Student: The target is large ribosomal subunit protein bL28 from Orientia tsutsugamushi.

Target sequence: MSRVCELTGVSVQSGHNVSHSQRKTKRKFLPNLQNVSLFSDSLKKAFKFKVVARAMRTLDKVGGLDCYLLSASDKTLSKSAIEVKKIIKNNESKS

Starting minibinder: LDEDEREVIRLIRGLEREGERFERGEISADEFDRILARYYMATYKTLQRIVDKFGDEIAYAYYRLWKKVRRRFRRALDEVMRRERRRRQ

Predicted complex (target, then binder):
Amino acid sequence: MSRVCELTGVSVQSGHNVSHSQRKTKRKFLPNLQNVSLFSDSLKKAFKFKVVARAMRTLDKVGGLDCYLLSASDKTLSKSAIEVKKIIKNNESKS
Amino acid sequence: LDEDEREVIRLIRGLEREGERFERGEISADEFDRILARYYMATYKTLQRIVDKFGDEIAYAYYRLWKKVRRRFRRALDEVMRRERRRRQ
């Protein structure tokens, strides 16, 4: 049960023991990990990841899932993201 | 059409409408940046459901349409933000 963004390594923490203020802050939407399908243009396949909204902006800026995975450090990626990165690398060497 | 397919089409058309209003100067860059963020998350969640129901090939067709619209208006937003930064200097 990981509370870490699979693409950026950012954790969604419970915060600073917020039990005392929890009722007052529930009027606002809290950022959460969201399950999304992201597409590899080279593989023409979708892959599921849990991500924060900020990761989606980063993906858009760098040009998509393929570009992001190829440039990212394996230290920030989940095991499933590293597996997809490897598949993309193998596909590129074949064409 | 399935309800998720209608939803992704609605999101694509909605972003086109808001993006054109942005290009006409009817929406500020800051407001449009927020609109883009909402559309990104909503669209990829909807695409998840389409993948689950119909598979990658059908979902990819919607993804390609979404990608084209997204890239157009991301470029437009980035250009405006660069010009606004210059004018403030």

Tutor: All structures and binding outcomes here are computer predictions, not measurements.

Student: The first candidate carries Y40Q and T46L. Binder Y40 lies against target M56, R57 and D60 and hydrogen-bonds to D60, while binder T46 has no lasting contact. What happens?

Tutor: The pair is predicted to be neutral, so the starting design remains the parent sequence. Q40 touches target M56 and D60 and bonds to the M56 backbone, which may compensate for losing the ring. L46 stays off the interface.

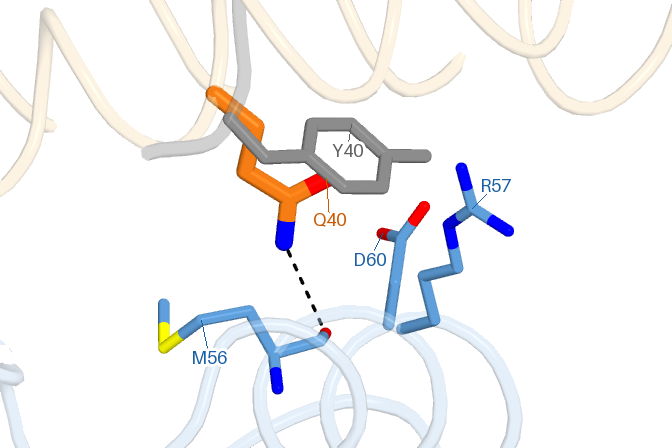
Y40Q beside target M56, R57 and D60, with the old side chain gray, the new one orange and target residues blue. Here and below, any dashes link polar atoms that lie close in one sampled model; the description keeps to bonds found in a majority of the models.

Student: What about Y40A with Y44I? Binder Y44, one turn along helix 2 from Y40, rests on target V36, L38 and M56.

Tutor: Predicted affinity is about the same, and the parent stays. A40 loses touch with the target, while I44 keeps target V36 and M56. Neither ring seems essential in this background.

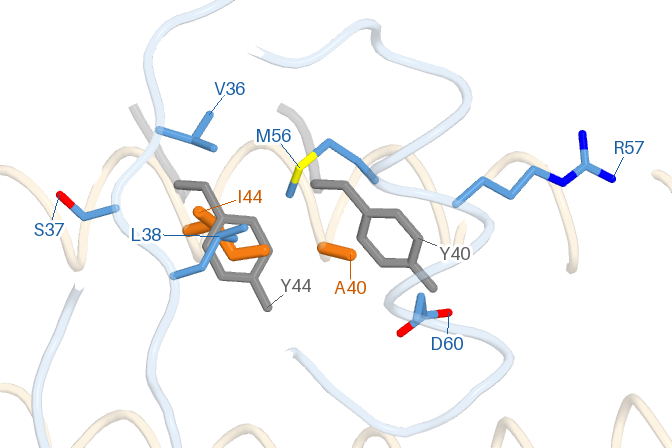
Y44I and Y40A with target V36, S37, L38, M56, R57 and D60.

Student: And Y44D with M41Y? Binder M41 sits against target Q34, A53 and M56.

Tutor: This is also neutral in the calculation and is not kept. Y41 only grazes target Q34, and binder D33 and K45 lose their contacts. D44 touches target V36 and hydrogen-bonds to the S37 backbone, possibly offsetting those losses.

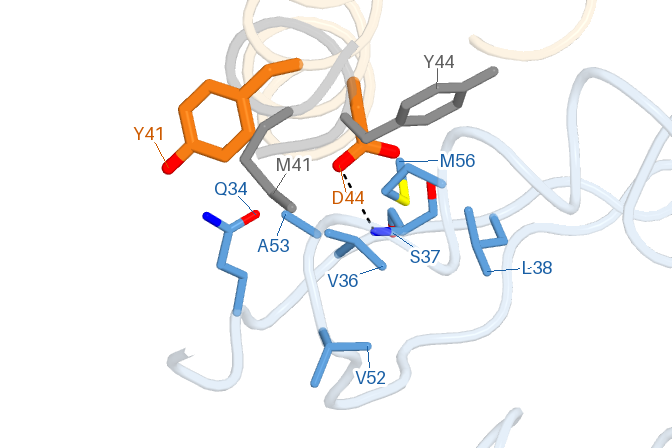
Y44D and M41Y among target Q34, V36, S37, L38, A53 and M56.

Student: Binder Q48 touches target V36, S37 and K48, and bonds to the S37 backbone. What does Q48H do?

Tutor: Predicted affinity rises, and this candidate becomes the parent sequence. H48 keeps those neighbors, adds target N35 and hydrogen-bonds to S37. Binder Y44 gains a backbone bond to target S37, though binder Y60 loses its bond to target D41. Histidine probably suits this strand because its flat ring offers both a packing surface and nitrogens for hydrogen bonding.

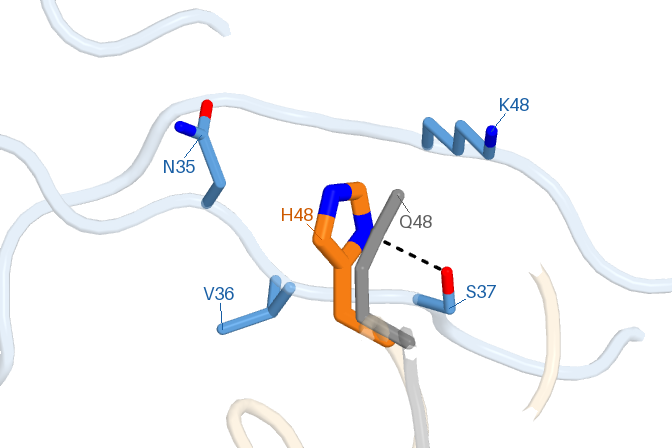
Q48H beside target N35, V36, S37 and K48.

Student: In helix 3, binder A59 and Y63 both touch target F39, and Y63 bonds to target D41. How do A59Y and Y63F fare?

Tutor: They are strongly disfavored by the calculation. Y59 reaches target S37, F39 and A46 and forms backbone hydrogen bonds, but binder Y44 loses its bond to S37. F63 keeps target F39 yet lacks the hydroxyl for D41. Crowding at 59 or that missing hydroxyl could be responsible.

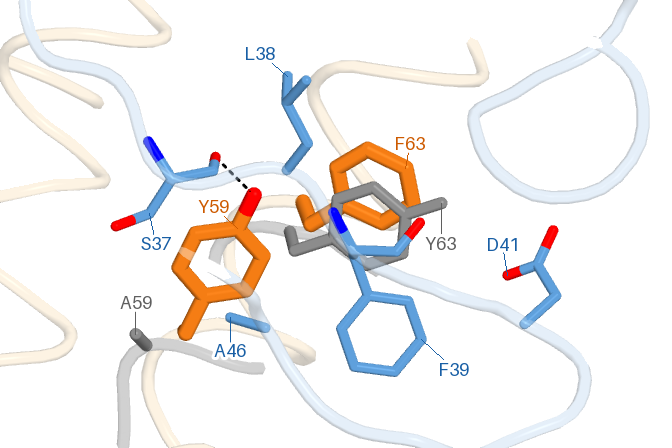
A59Y and Y63F with target S37, L38, F39, D41 and A46.

Student: Suppose K45H comes with H48I. Binder K45 touches and hydrogen-bonds to target Q34, just along the strand from the partners of binder H48.

Tutor: Predicted binding is weaker. H45 still touches target Q34 and bonds to the N35 backbone. I48 preserves the histidine's packing partners but cannot bond to target S37 through its side chain. That is a plausible cost, although the two substitutions are not separated.

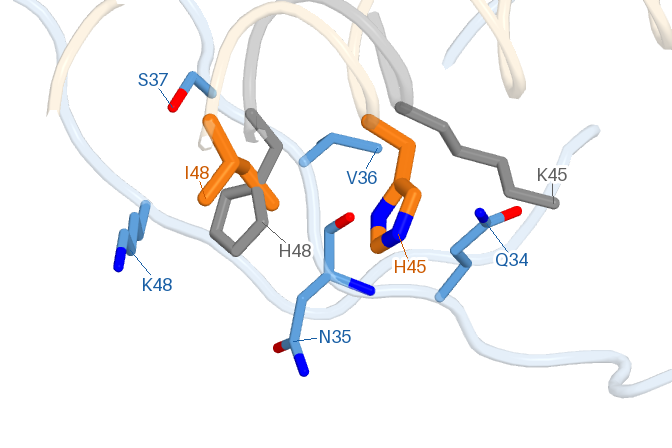
H48I and K45H along target Q34, N35, V36, S37 and K48.

Student: What if Y44D is paired with V51K? Binder Y44 still covers target V36, L38 and M56, and binder V51 touches target A46.

Tutor: Predicted affinity falls sharply. D44 gives up target L38 and M56, K51 stays on target A46, and binder Y40 and K45 lose hydrogen bonds. Y44D was tolerated alongside M41Y, so the aspartate alone is an incomplete explanation. The lysine, perhaps repelled by target K48, or the changed parent may matter.

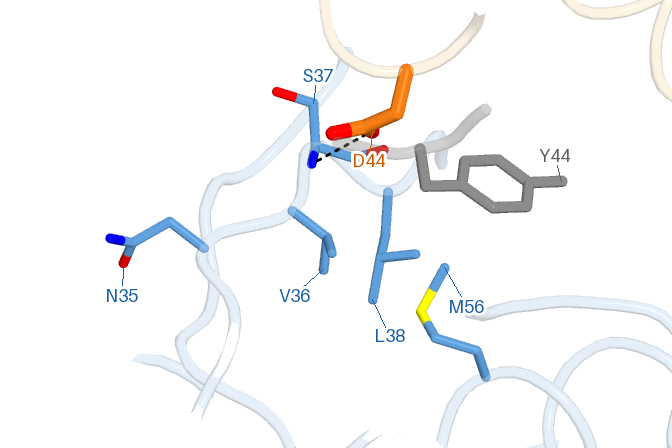
Y44D near target N35, V36, S37, L38 and M56.

Student: How about H48E alone, replacing the ring that spans target N35, V36, S37 and K48?

Tutor: It is predicted to be strongly deleterious. E48 forms a salt bridge with target K48 but loses N35, V36 and the hydrogen bond to S37. A charge pair apparently cannot replace a close fit along the strand.

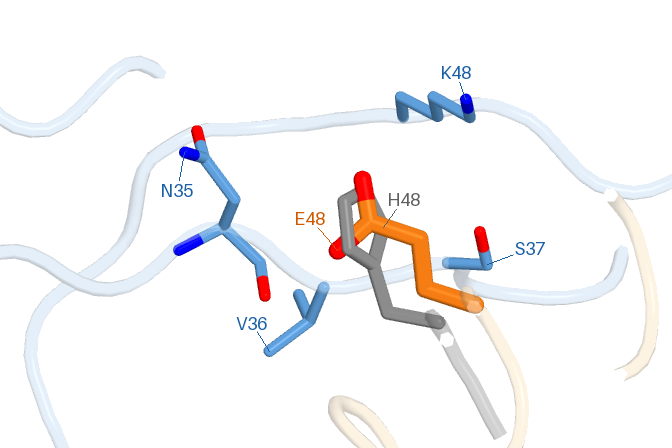
H48E with target N35, V36, S37 and K48.

Student: Next come Y44F and A59D, at the binder positions facing target V36, L38 and M56, and target F39, respectively.

Tutor: Predicted binding is much weaker, and the binder cannot be placed reliably, so there are no new contacts to interpret. Burying a charge against target F39 seems likelier to hurt than removing a hydroxyl, but that is only chemical inference.

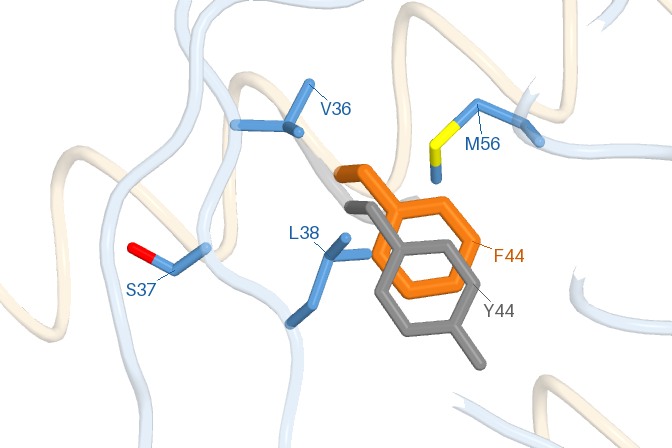
Y44F beside target V36, S37, L38 and M56.

Student: Binder D33 forms a salt bridge with target R57, and binder K67 with target D41. What do D33L and K67R do?

Tutor: The calculation heavily disfavors them, again without a trustworthy bound arrangement. Leucine cannot keep a salt bridge whereas arginine could, which casts suspicion on D33L, but no contacts are available to explain so large a drop.

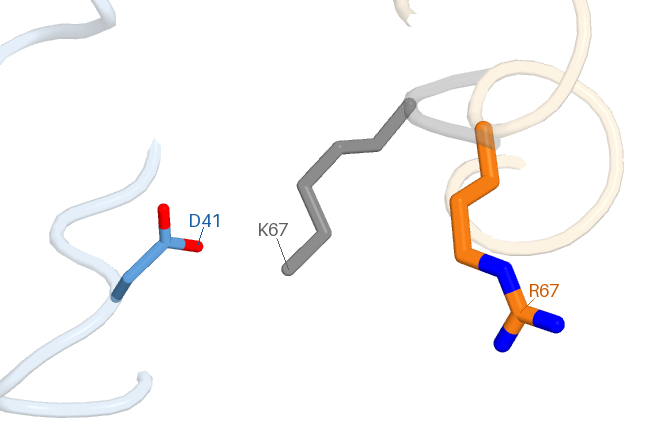
K67R near target D41, with the variant laid onto the earlier design's pose.

Student: What does V51M do to the small contact with target A46?

Tutor: Predicted affinity falls. M51 spreads over target S37, A46 and K48, while binder D56 loses its hydrogen bond to the A46 backbone. The longer side chain may gain its packing at a neighbor's expense.

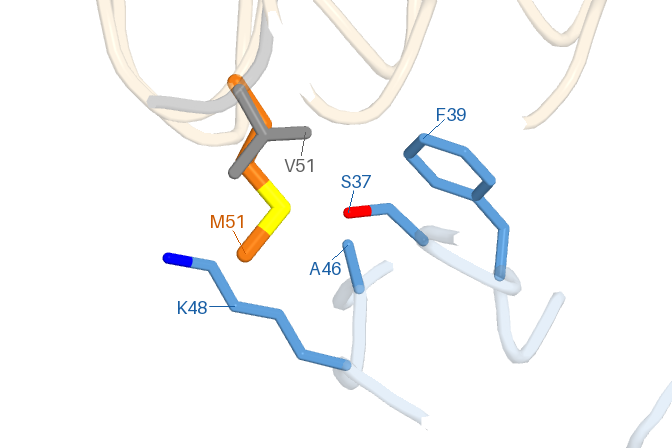
V51M among target S37, F39, A46 and K48.

Student: And D33W by itself, replacing the charged partner of target R57?

Tutor: It is predicted to be deleterious. W33 leans on target R57 without a salt bridge, and the hydrogen bonds from binder Y44 to target S37 and binder Y63 to target D41 disappear. The arginine seems better served by an opposite charge than by a large ring.

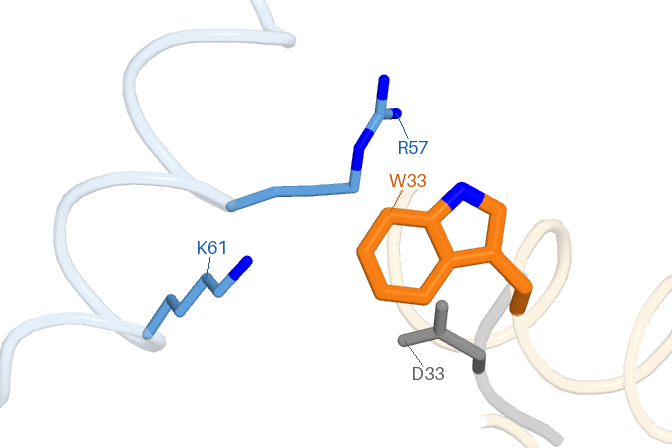
D33W beside target R57 and K61.

Student: Consider Y40N with K67R. In the parent sequence, Y40 touches and bonds to target D60, and K67 pairs with target D41.

Tutor: Predicted binding is stronger, and both substitutions join Q48H in the parent. N40 hydrogen-bonds to the backbone of target M56. R67 keeps the bridge to target D41, binder R71 joins it, and binder H48 gains a bond to the target V36 backbone. This richer polar network may explain the gain, though neither substitution can claim it alone. K67R is evidently tolerable here, despite its earlier showing with D33L.

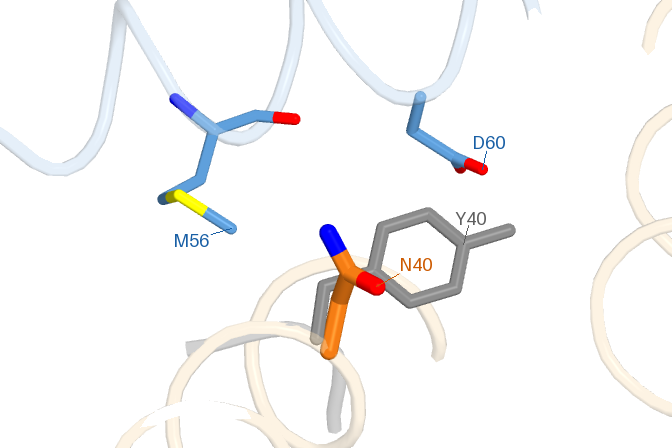
Y40N with target M56 and D60.

Student: What about D33L with H48F? Binder D33 still pairs with target R57, and H48 now bonds to target V36 and S37.

Tutor: This candidate is disfavored by the calculation. L33 makes no lasting contact. F48 touches target N35, V36 and K48 but loses both hydrogen bonds, and binder N40 loses its own. Either change could contribute, consistent with both positions preferring suitable polar groups.

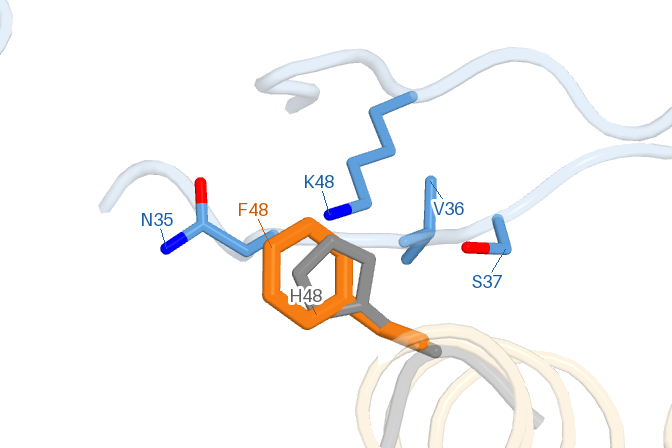
H48F against target N35, V36, S37 and K48.

Student: Binder E7, in helix 1, has no regular contact with the target. What does E7R do?

Tutor: Predicted affinity is essentially unchanged, so the parent stays. R7 makes no contact either, and is probably too distant for the charge reversal to matter.

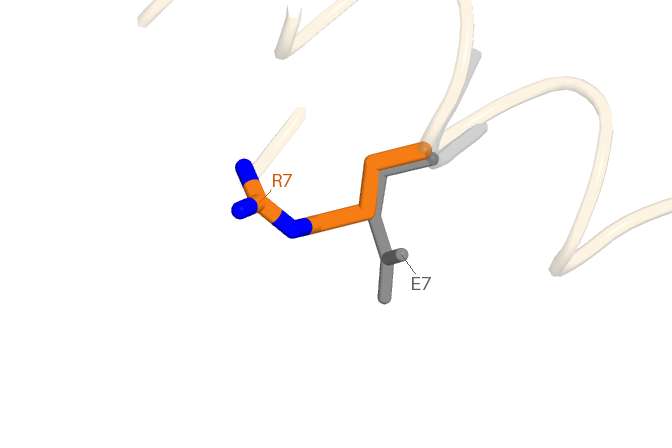
E7R, with no target residue close enough to be drawn.

Student: How do N40Q and Y44N fare? Binder N40 bonds to the target M56 backbone, and Y44 covers target V36, L38 and M56.

Tutor: Together they are predicted to be deleterious. Q40 touches target M56 without that bond, while N44 keeps the tyrosine's neighbors with a smaller, more polar surface. Glutamine did make the bond in the first candidate, so the cost may lie in N44 or in the combination.

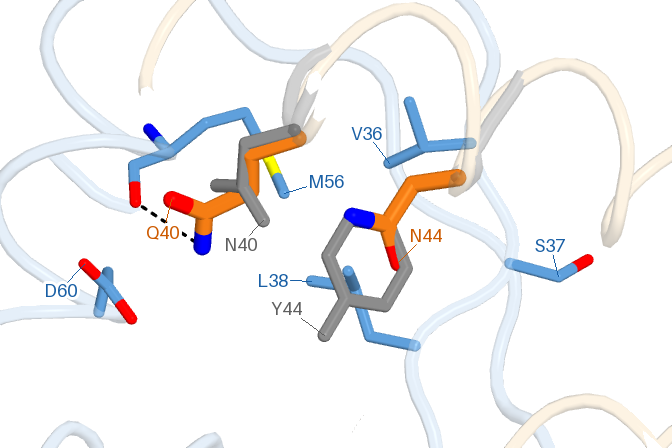
Y44N and N40Q with target V36, S37, L38, M56 and D60.

Student: Binder L36 only brushes target D60, and binder K45 touches and bonds to target Q34. What happens with L36K and K45M?

Tutor: The pair is predicted to be beneficial and enters the parent sequence. K36 forms a salt bridge with target D60. M45 stays against target Q34 without the hydrogen bond, and binder L47 slips off target F39. The new charge pair is a plausible reason, but the methionine's share is unknown.

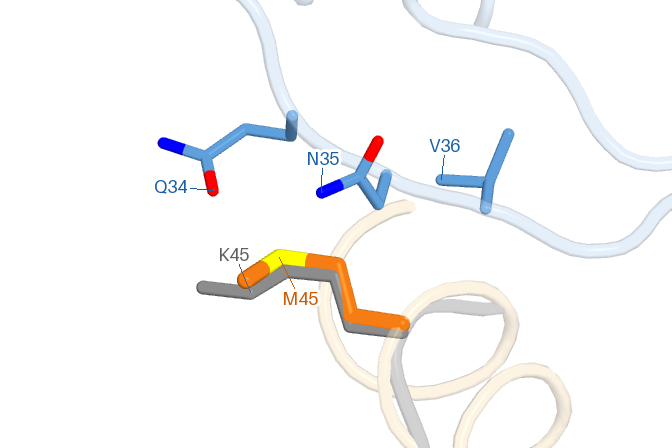
K45M beside target Q34, N35 and V36.

Student: And Y60F with R64L? Binder Y60 rests on target F39 and K44, while binder R64 has no persistent contact.

Tutor: They are predicted to be neutral and are not carried forward. F60 keeps both neighbors and L64 stays clear of the target, suggesting that the ring at 60 suffices without its hydroxyl.

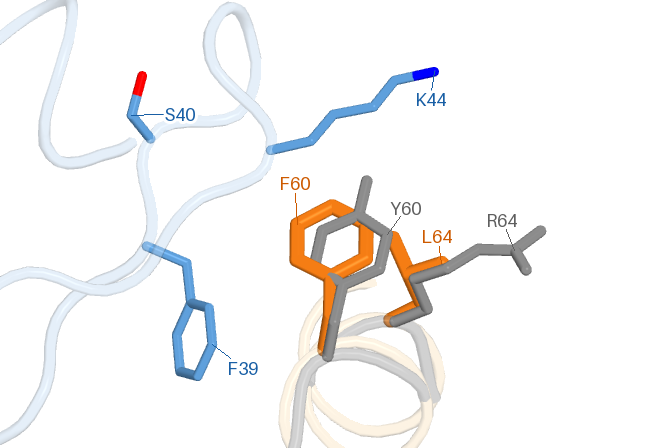
Y60F and R64L near target F39, S40 and K44.

Student: Which design is best overall?

Tutor: The one carrying L36K, Y40N, K45M, Q48H and K67R. Its predicted binding is much stronger than the starting design's, and its interface is modelled with confidence.

Final sequence: LDEDEREVIRLIRGLEREGERFERGEISADEFDRIKARYNMATYMTLHRIVDKFGDEIAYAYYRLWRKVRRRFRRALDEVMRRERRRRQ

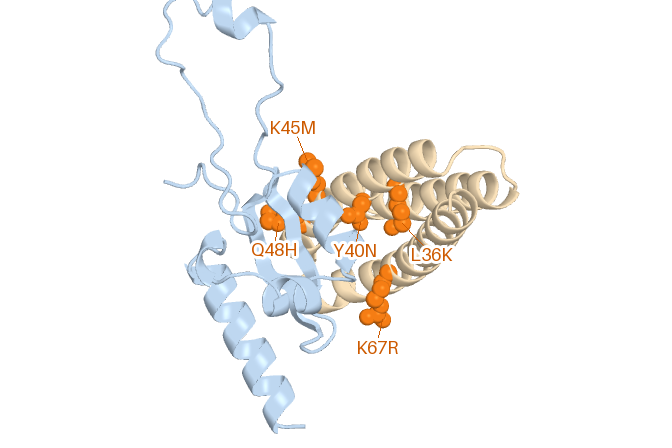
The whole final complex, with the target pale blue, the binder pale orange and side chains that differ from the start as orange spheres.

Student: What does this target want from a binder?

Tutor: The predictions favor helix 2 lying along the target strand from Q34 to L38. The clearest preference is histidine at binder position 48, which both packs and hydrogen-bonds. Binder M41 and Y44 cover the nonpolar patch around target V36 and M56, though both show some tolerance, and binder M45 rests on target Q34. In helix 3, a small residue at 59 and aromatic rings at 60 and 63 surround target F39.

Around this core, the favored design matches charges: binder D33 meets target R57, binder D52 meets target K48, binder K36, R70 and R74 meet target D60, and binder R67 and R71 meet target D41. Binder N40 and D56 bond to the target backbone.

The calculations argue against glutamate at 48, tryptophan at 33 and methionine at 51. Less directly, from paired substitutions, they also discourage nonpolar residues at 48, leucine at 33, lysine at 51, and bulk or negative charge at 59. Extra contacts do not reliably raise predicted affinity when they cost existing hydrogen bonds or salt bridges.